# Nanobody recognition of dihydroneopterin aldolase

The target is dihydroneopterin aldolase from Myxococcota.

Target sequence: MVTEYTIRLHSIRFRTNMGASRSERSIPQEILVDVELTLPVAALPRRDLRRDAVDYGVIADLVVKEGLAEPYHLLETYAQRLVDRLLETTPALRVRVGATKLRVPTSHSVDRAVVELVASRD

Starting nanobody, numbered sequentially along the chain: QVQLQESGGGLVQPGGSLRLSCAASGRLSRTPAMSWFRQAPGKEREFVATAFPLGDFKFYADSVQGRFTVSRDNAKNTVYLQMNSLKPEDTAVYYCAIRRVSGGRPSYDYWGQGTQVTVSS

The predicted pose of the binder on its target:
């Protein structure tokens, strides 16, 4: 008996004008997004039909579209909005969003910064 | 700016069927999730079903699971509620609403005026 239904999309990549400072926002930043949706087991396709399944491309498009909707100052704000959009458009019981910024403007050597949010439906 | 119009209500005998429609019009930034609620006289408004725009996902209250089917026509921004095996307990005004999520919590910003469903022996 299947007891859990999870979809994961890894490393959805796009470029957007994001950052806390004006100079950061003046050039596109490369962003990687990981998404995990935990869905009700009842949402598993009962037939081997495309229309019965989640369209992974539509999820990826939503991730990119949200990231391009405005020049977010904070990666946290983008991640919060994306969580809301995923909870709004799917019956997900739990959503995990990991947003990665590949360029970290700091005086120290930092390879990348990741913001991860987890939200559950009550 | 967004208007919701329900239709299809009426009087039906127990065991009968009805099909409700809700059309959304006005300015929509994207295809919304749309929910059905109902309110019986003297009772609180209760959730019935949601039609999600991604993957044709649907979610039902336990009290209607297996009897009601929600569906949607994204091109028309219309949601439908097929109600089968109706019981007197299903008597209520049925409302549709646009579902939003903010801060991880669902909210319902736009509501229709409702359509009456009466199940009477």

All structures and effects described here are a model's predictions, plausible but untested by experiment.

## L28T, R100G, S102R and G103Y

This variant combines L28T in the nanobody's CDR1 with R100G, S102R and G103Y in CDR3, and is predicted to bind more weakly than the starting design. Y103 keeps the glycine's backbone hydrogen bond to target D84 and adds contact with target Q80. Positions 100 and 102 only graze the target, before and after, and position 28 makes no lasting contact.

In CDR2, F57 gains target A42 but loses L39 and V54, while F52 loses target T89. This shift in aromatic packing may outweigh the tyrosine's new contact, though no single replacement can be blamed. The starting design remains the current lead.

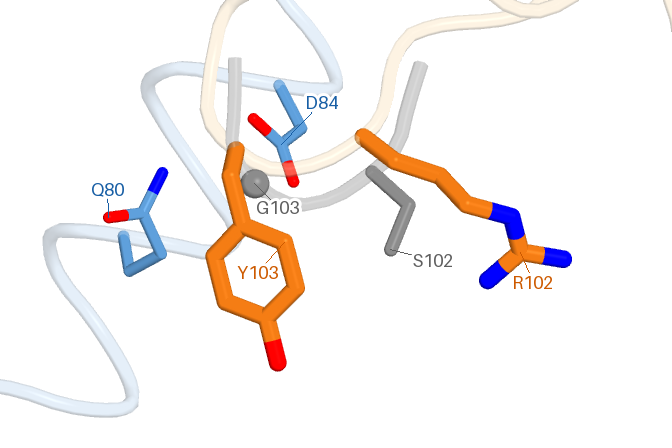
G103Y and S102R near target Q80 and D84, with old side chains in gray, new ones in orange and target residues in blue. In every panel, a dashed line is a polar contact in that particular model; some don't hold up in repeat predictions, and the text doesn't count them.

## F52L

With F52L in CDR2, predicted binding is much weaker. The original phenylalanine rests against target E88, T89, T90 and P91, where a helix ends and a loop begins. The leucine variant cannot be placed reliably on the target. Leucine is also hydrophobic, so the loss suggests that this site needs the broad, flat face of a ring. F52 stays.

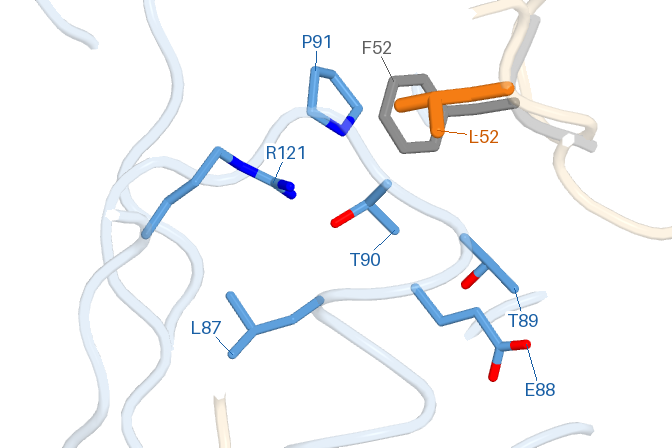
F52L beside target residues L87 to P91 and R121.

## R30Y

The CDR1 replacement R30Y is expected to hurt binding. The arginine forms a salt bridge with target E88 while lying near the like charge of target R85. Tyrosine lies against both and hydrogen bonds to E88, and nanobody F57 loses contact with target L39. The ion pair is apparently worth more than the added packing and relief from repulsion, and R30 is retained.

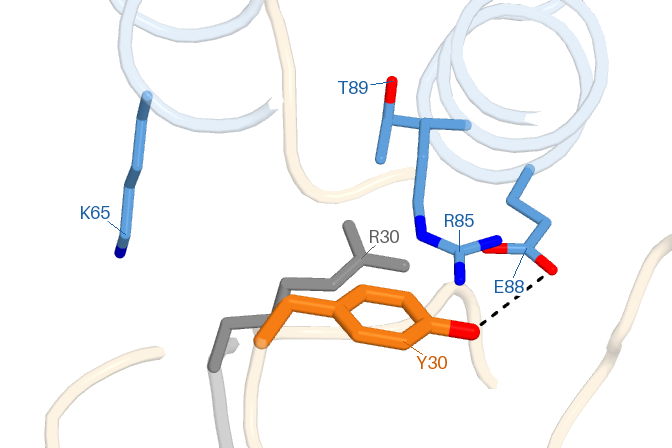
R30Y with target K65, R85, E88 and T89.

## F52R, F57Y, R100T and S102I

A variant carrying F52R and F57Y in CDR2, with R100T and S102I in CDR3, ranks far lower than the current lead. It has no dependable bound arrangement to inspect. In the lead, F57 covers a largely nonpolar patch made of target L39, A43, V54, T90 and P91, while R100 and S102 are peripheral.

Putting a flexible, charged chain in place of F52 is a plausible cause, since even leucine is poorly tolerated there. The other replacements may contribute, and none is kept.

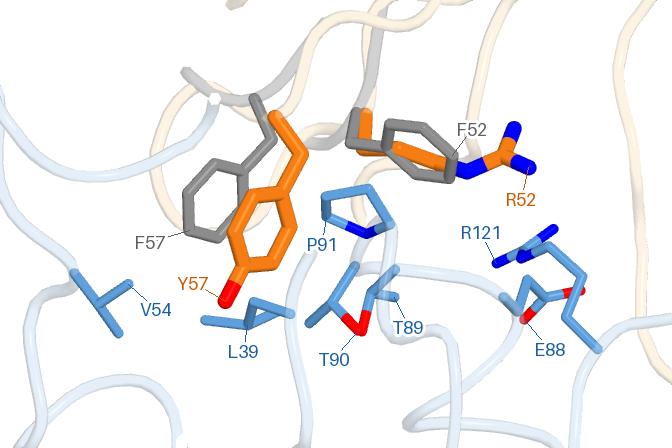
F57Y and F52R, with the variant laid onto the earlier design's pose, among target L39, V54, E88 to P91 and R121.

## L54M

L54M in CDR2 leaves predicted binding about the same. Leucine contacts target V58, T89 and T90, and its backbone hydrogen bonds to that of T89. The longer methionine also reaches target V54 and I59 but loses this bond. Elsewhere, nanobody R100 gains a salt bridge with target E88, and F57 loses target L39. The gains and losses seem to cancel, and the current lead is unchanged.

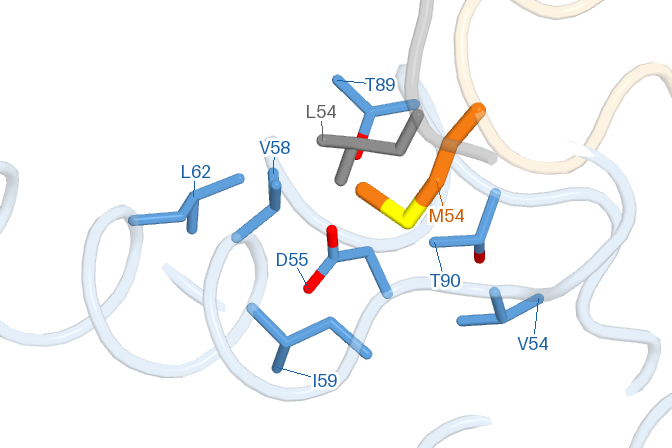
L54M among target V54, D55, V58, I59, L62, T89 and T90.

## V101T

The CDR3 variant V101T is predicted to bind far more weakly. Valine nestles against D84, L87 and E88 on a target helix, with a hydrogen bond from its backbone to E88. With threonine, the model finds no convincing complex.

The side chains are nearly identical in shape, but threonine exchanges a methyl group for a hydroxyl. The likely penalty is a polar group pressed against nonpolar carbon atoms, so V101 stays.

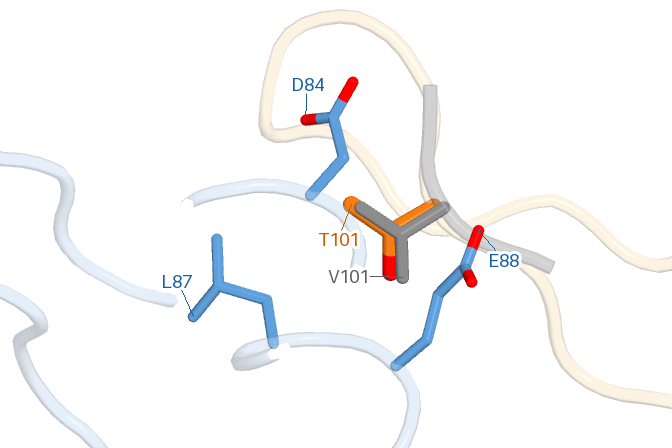
V101T against target D84, L87 and E88.

## R100L

Predicted binding is essentially unchanged by R100L in CDR3. Arginine and leucine both merely brush target E88, and the only contact lost is between nanobody F57 and target L39. Position 100 appears to contribute little in this design, in contrast to its neighbor V101. The replacement is not carried forward.

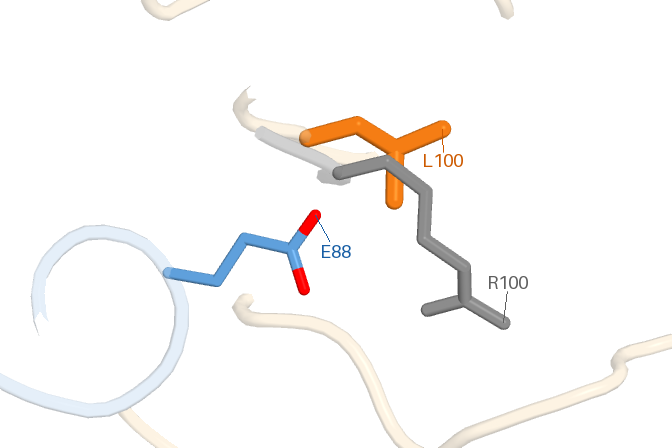
R100L next to target E88.

## R99Y

R99Y, also in CDR3, ranks about level with the current lead. The arginine hydrogen bonds to the backbone of target L87 and E88 but sits close to the positive charge of target R121. Tyrosine gives up those bonds, leans on E88 and hydrogen bonds to R121.

Nanobody F52 now reaches R121, F57 loses target L39, and R100 pairs with E88 while approaching the like charge of target R85. The rearrangement looks like an even trade, and R99 remains.

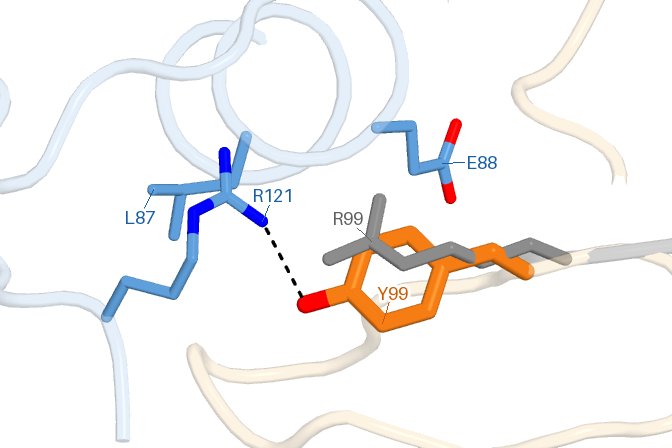
R99Y with target L87, E88 and R121.

## G104D

Predicted binding is weaker with G104D in CDR3. The backbone hydrogen bond to target D84 survives, and the new side chain meets target A119, but nanobody L54 loses contact with target T90. Bringing a carboxylate near D84 may be unfavorable, or the loop may need glycine's conformational freedom. G104 is kept.

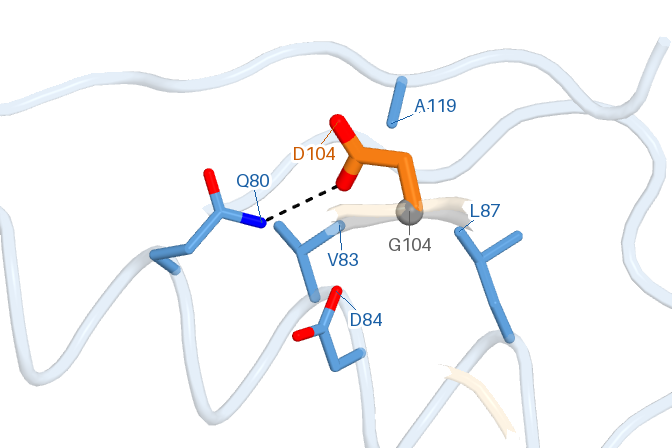
G104D near target Q80, V83, D84, L87 and A119.

## P32G, L54I, S102K and G103Y

Combining P32G in CDR1, L54I in CDR2, and S102K and G103Y in CDR3 gives a variant predicted to bind more tightly. Unlike the proline, G32 comes within slight contact of target E88 and T89, and its neighbor A33 forms a new backbone-to-backbone hydrogen bond with E88. Removing the rigid proline may let CDR1 settle against the helix.

I54 preserves leucine's contacts, including the backbone bond to target T89, and adds target I59. Y103 again reaches target Q80 while holding its bond to D84, and K102 is as peripheral as the serine. Nanobody R30 exchanges one like-charged target neighbor, R85, for another, K65, and F57 loses target L39.

The credit cannot be divided, and G103Y also appears in an earlier variant that ranks lower. All four replacements enter the new current lead.

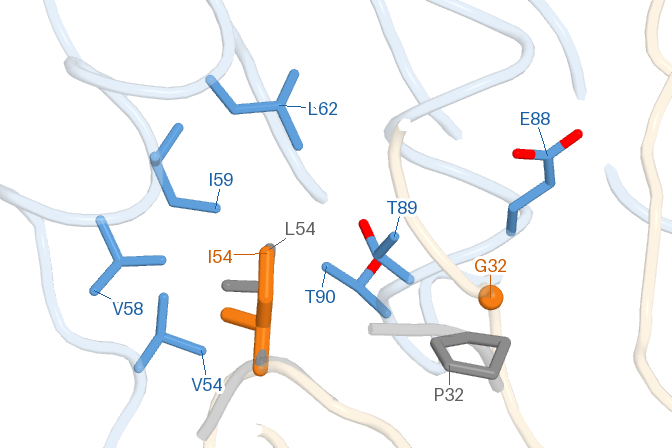
L54I and P32G with target V54, V58, I59, L62, E88, T89 and T90.

## D56A

D56A in CDR2 is expected to help binding. The aspartate makes only glancing contact with target R51, whereas alanine sits against target D52, and nanobody F57 gains contact with target P40. A small, neutral side chain can probably approach the acidic D52 more easily than another carboxylate can. This variant becomes the current lead.

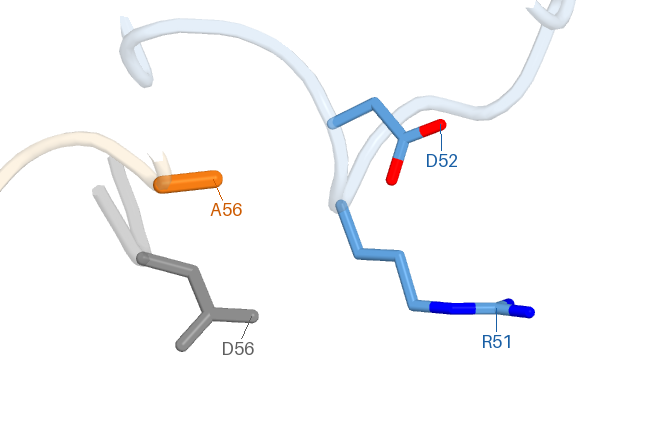
D56A beside target R51 and D52.

## I54L, G55S, R99E and K102R

The variant with I54L and G55S in CDR2 and R99E and K102R in CDR3 ranks lower than the current lead. Returning to leucine costs the contacts with target I59 and T90, although S55 meets target P91 more fully than glycine does. E99 turns the repulsion with target R121 into a salt bridge but gives up a hydrogen bond to the backbone of target L87. Position 102 still only skims target D84.

Nanobody F59 also loses target P40, and R100 moves away from target R85. The lost CDR2 packing may outweigh the new ion pair, but the effects are not separable. None of these replacements is adopted.

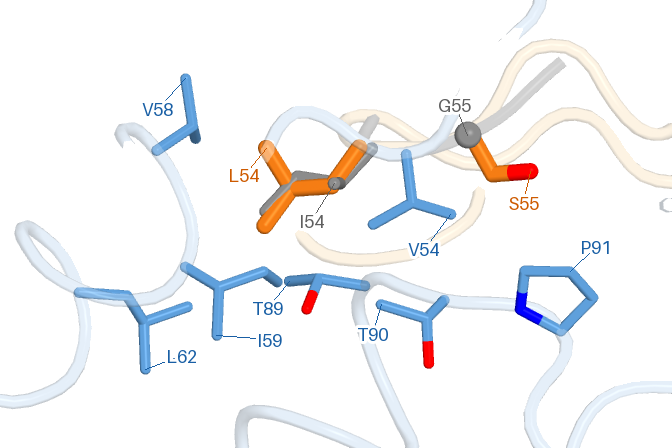
I54L and G55S with target V54, V58, I59, L62, T89, T90 and P91.

## K102R

On its own, K102R makes no appreciable difference to predicted binding. Both side chains are positive, and both have only marginal contact with target D84. This suggests that the preceding variant's loss comes from its other replacements. The current lead keeps K102.

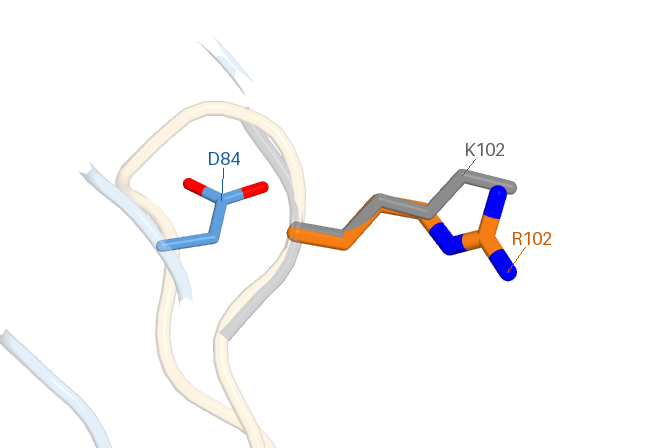
K102R near target D84.

## I54Y, R100E, G104K and P106K

Predicted binding is much weaker when I54Y in CDR2 joins R100E, G104K and P106K in CDR3. The variant has no well-defined placement, so any explanation rests on the current lead's contacts.

Tyrosine may be too bulky for the site between target V58, I59, T89 and T90. R100 forms a salt bridge with target E88 in this lead, which glutamate would turn into repulsion. G104K removes a glycine that bonds to target D84, while P106 only grazes target D122. Several causes are possible, and the lead stands.

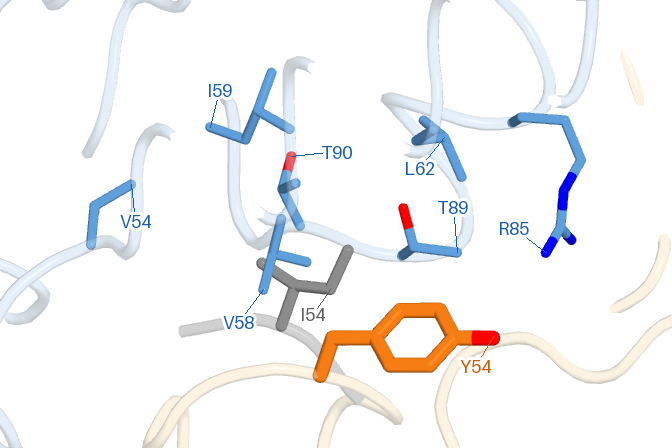
I54Y among target V54, V58, I59, L62, R85, T89 and T90.

## R99L

With R99L in CDR3, the nanobody is predicted to bind more tightly. The arginine hydrogen bonds to the backbone of target L87 but lies close to target R121. Leucine makes only light contact with L87, E88 and R121, and nanobody R100 is no longer close to target R85.

Relief of these repulsions may help, but it is not a full explanation. In other backgrounds, tyrosine at position 99 brings no gain, and glutamate is part of a variant that ranks lower. A modest nonpolar side chain may simply fit here with less disturbance. R99L is carried forward.

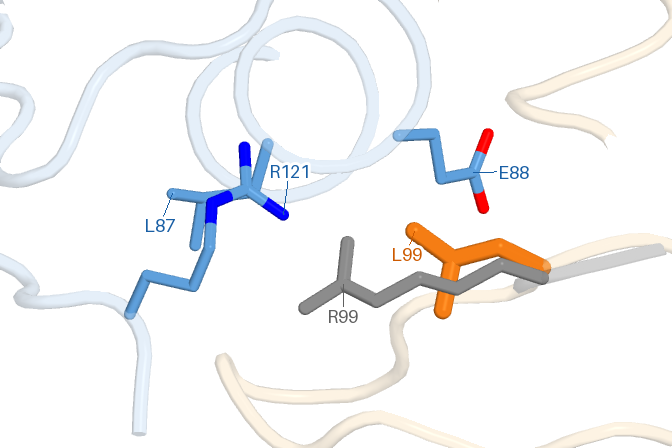
R99L with target L87, E88 and R121.

## The resulting design

The best design carries P32G, L54I, D56A, R99L, S102K and G103Y. It ranks far higher than the starting nanobody, and its interface is modelled with confidence.

Final sequence: QVQLQESGGGLVQPGGSLRLSCAASGRLSRTGAMSWFRQAPGKEREFVATAFPIGAFKFYADSVQGRFTVSRDNAKNTVYLQMNSLKPEDTAVYYCAILRVKYGRPSYDYWGQGTQVTVSS

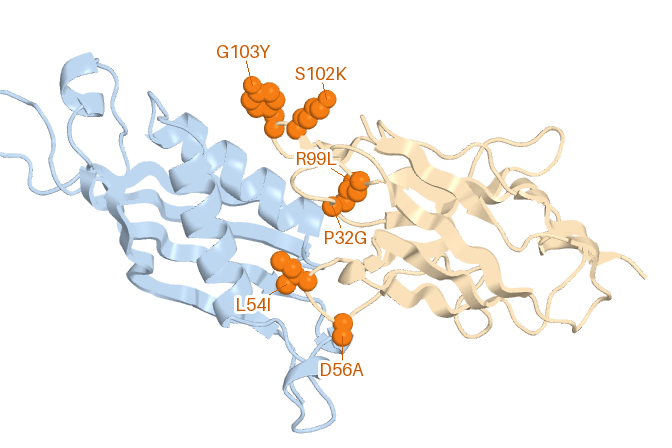
The whole final complex, with the target in pale blue, the nanobody in pale orange and the side chains that differ from the start as orange spheres.

## What this target asks of a binder

The predictions favor nonpolar side chains around the target helix that runs through D84 to T89 and the loop that follows it. Nanobody F52 supplies an aromatic face for target T89, T90 and P91, while F57 and F59 cover the area around target P40 and P91. Position 101 needs a nonpolar side chain such as valine against target L87. Position 54 suits an aliphatic residue, with isoleucine reaching target V58 and I59 in the best design.

Backbone hydrogen bonds hold this packing in register: nanobody A33 and V101 bond to target E88, I54 to T89, and Y103 and G104 to D84. Glycine at 32 and tyrosine at 103 belong to the favored combination, though neither is tested alone. At the edges, the predictions favor alanine at 56, leucine at 99 and arginine at 30, which pairs with target E66 in the final model. Position 102 accepts lysine or arginine, and position 100 tolerates leucine in the starting design.

The predictions argue against removing the ring at 52, introducing a hydroxyl at 101, exchanging R30 for tyrosine, or placing aspartate at 56 or 104, near the target's own acidic residues. A bulky ring at 54 is also suspect, although that evidence comes only from a combined variant.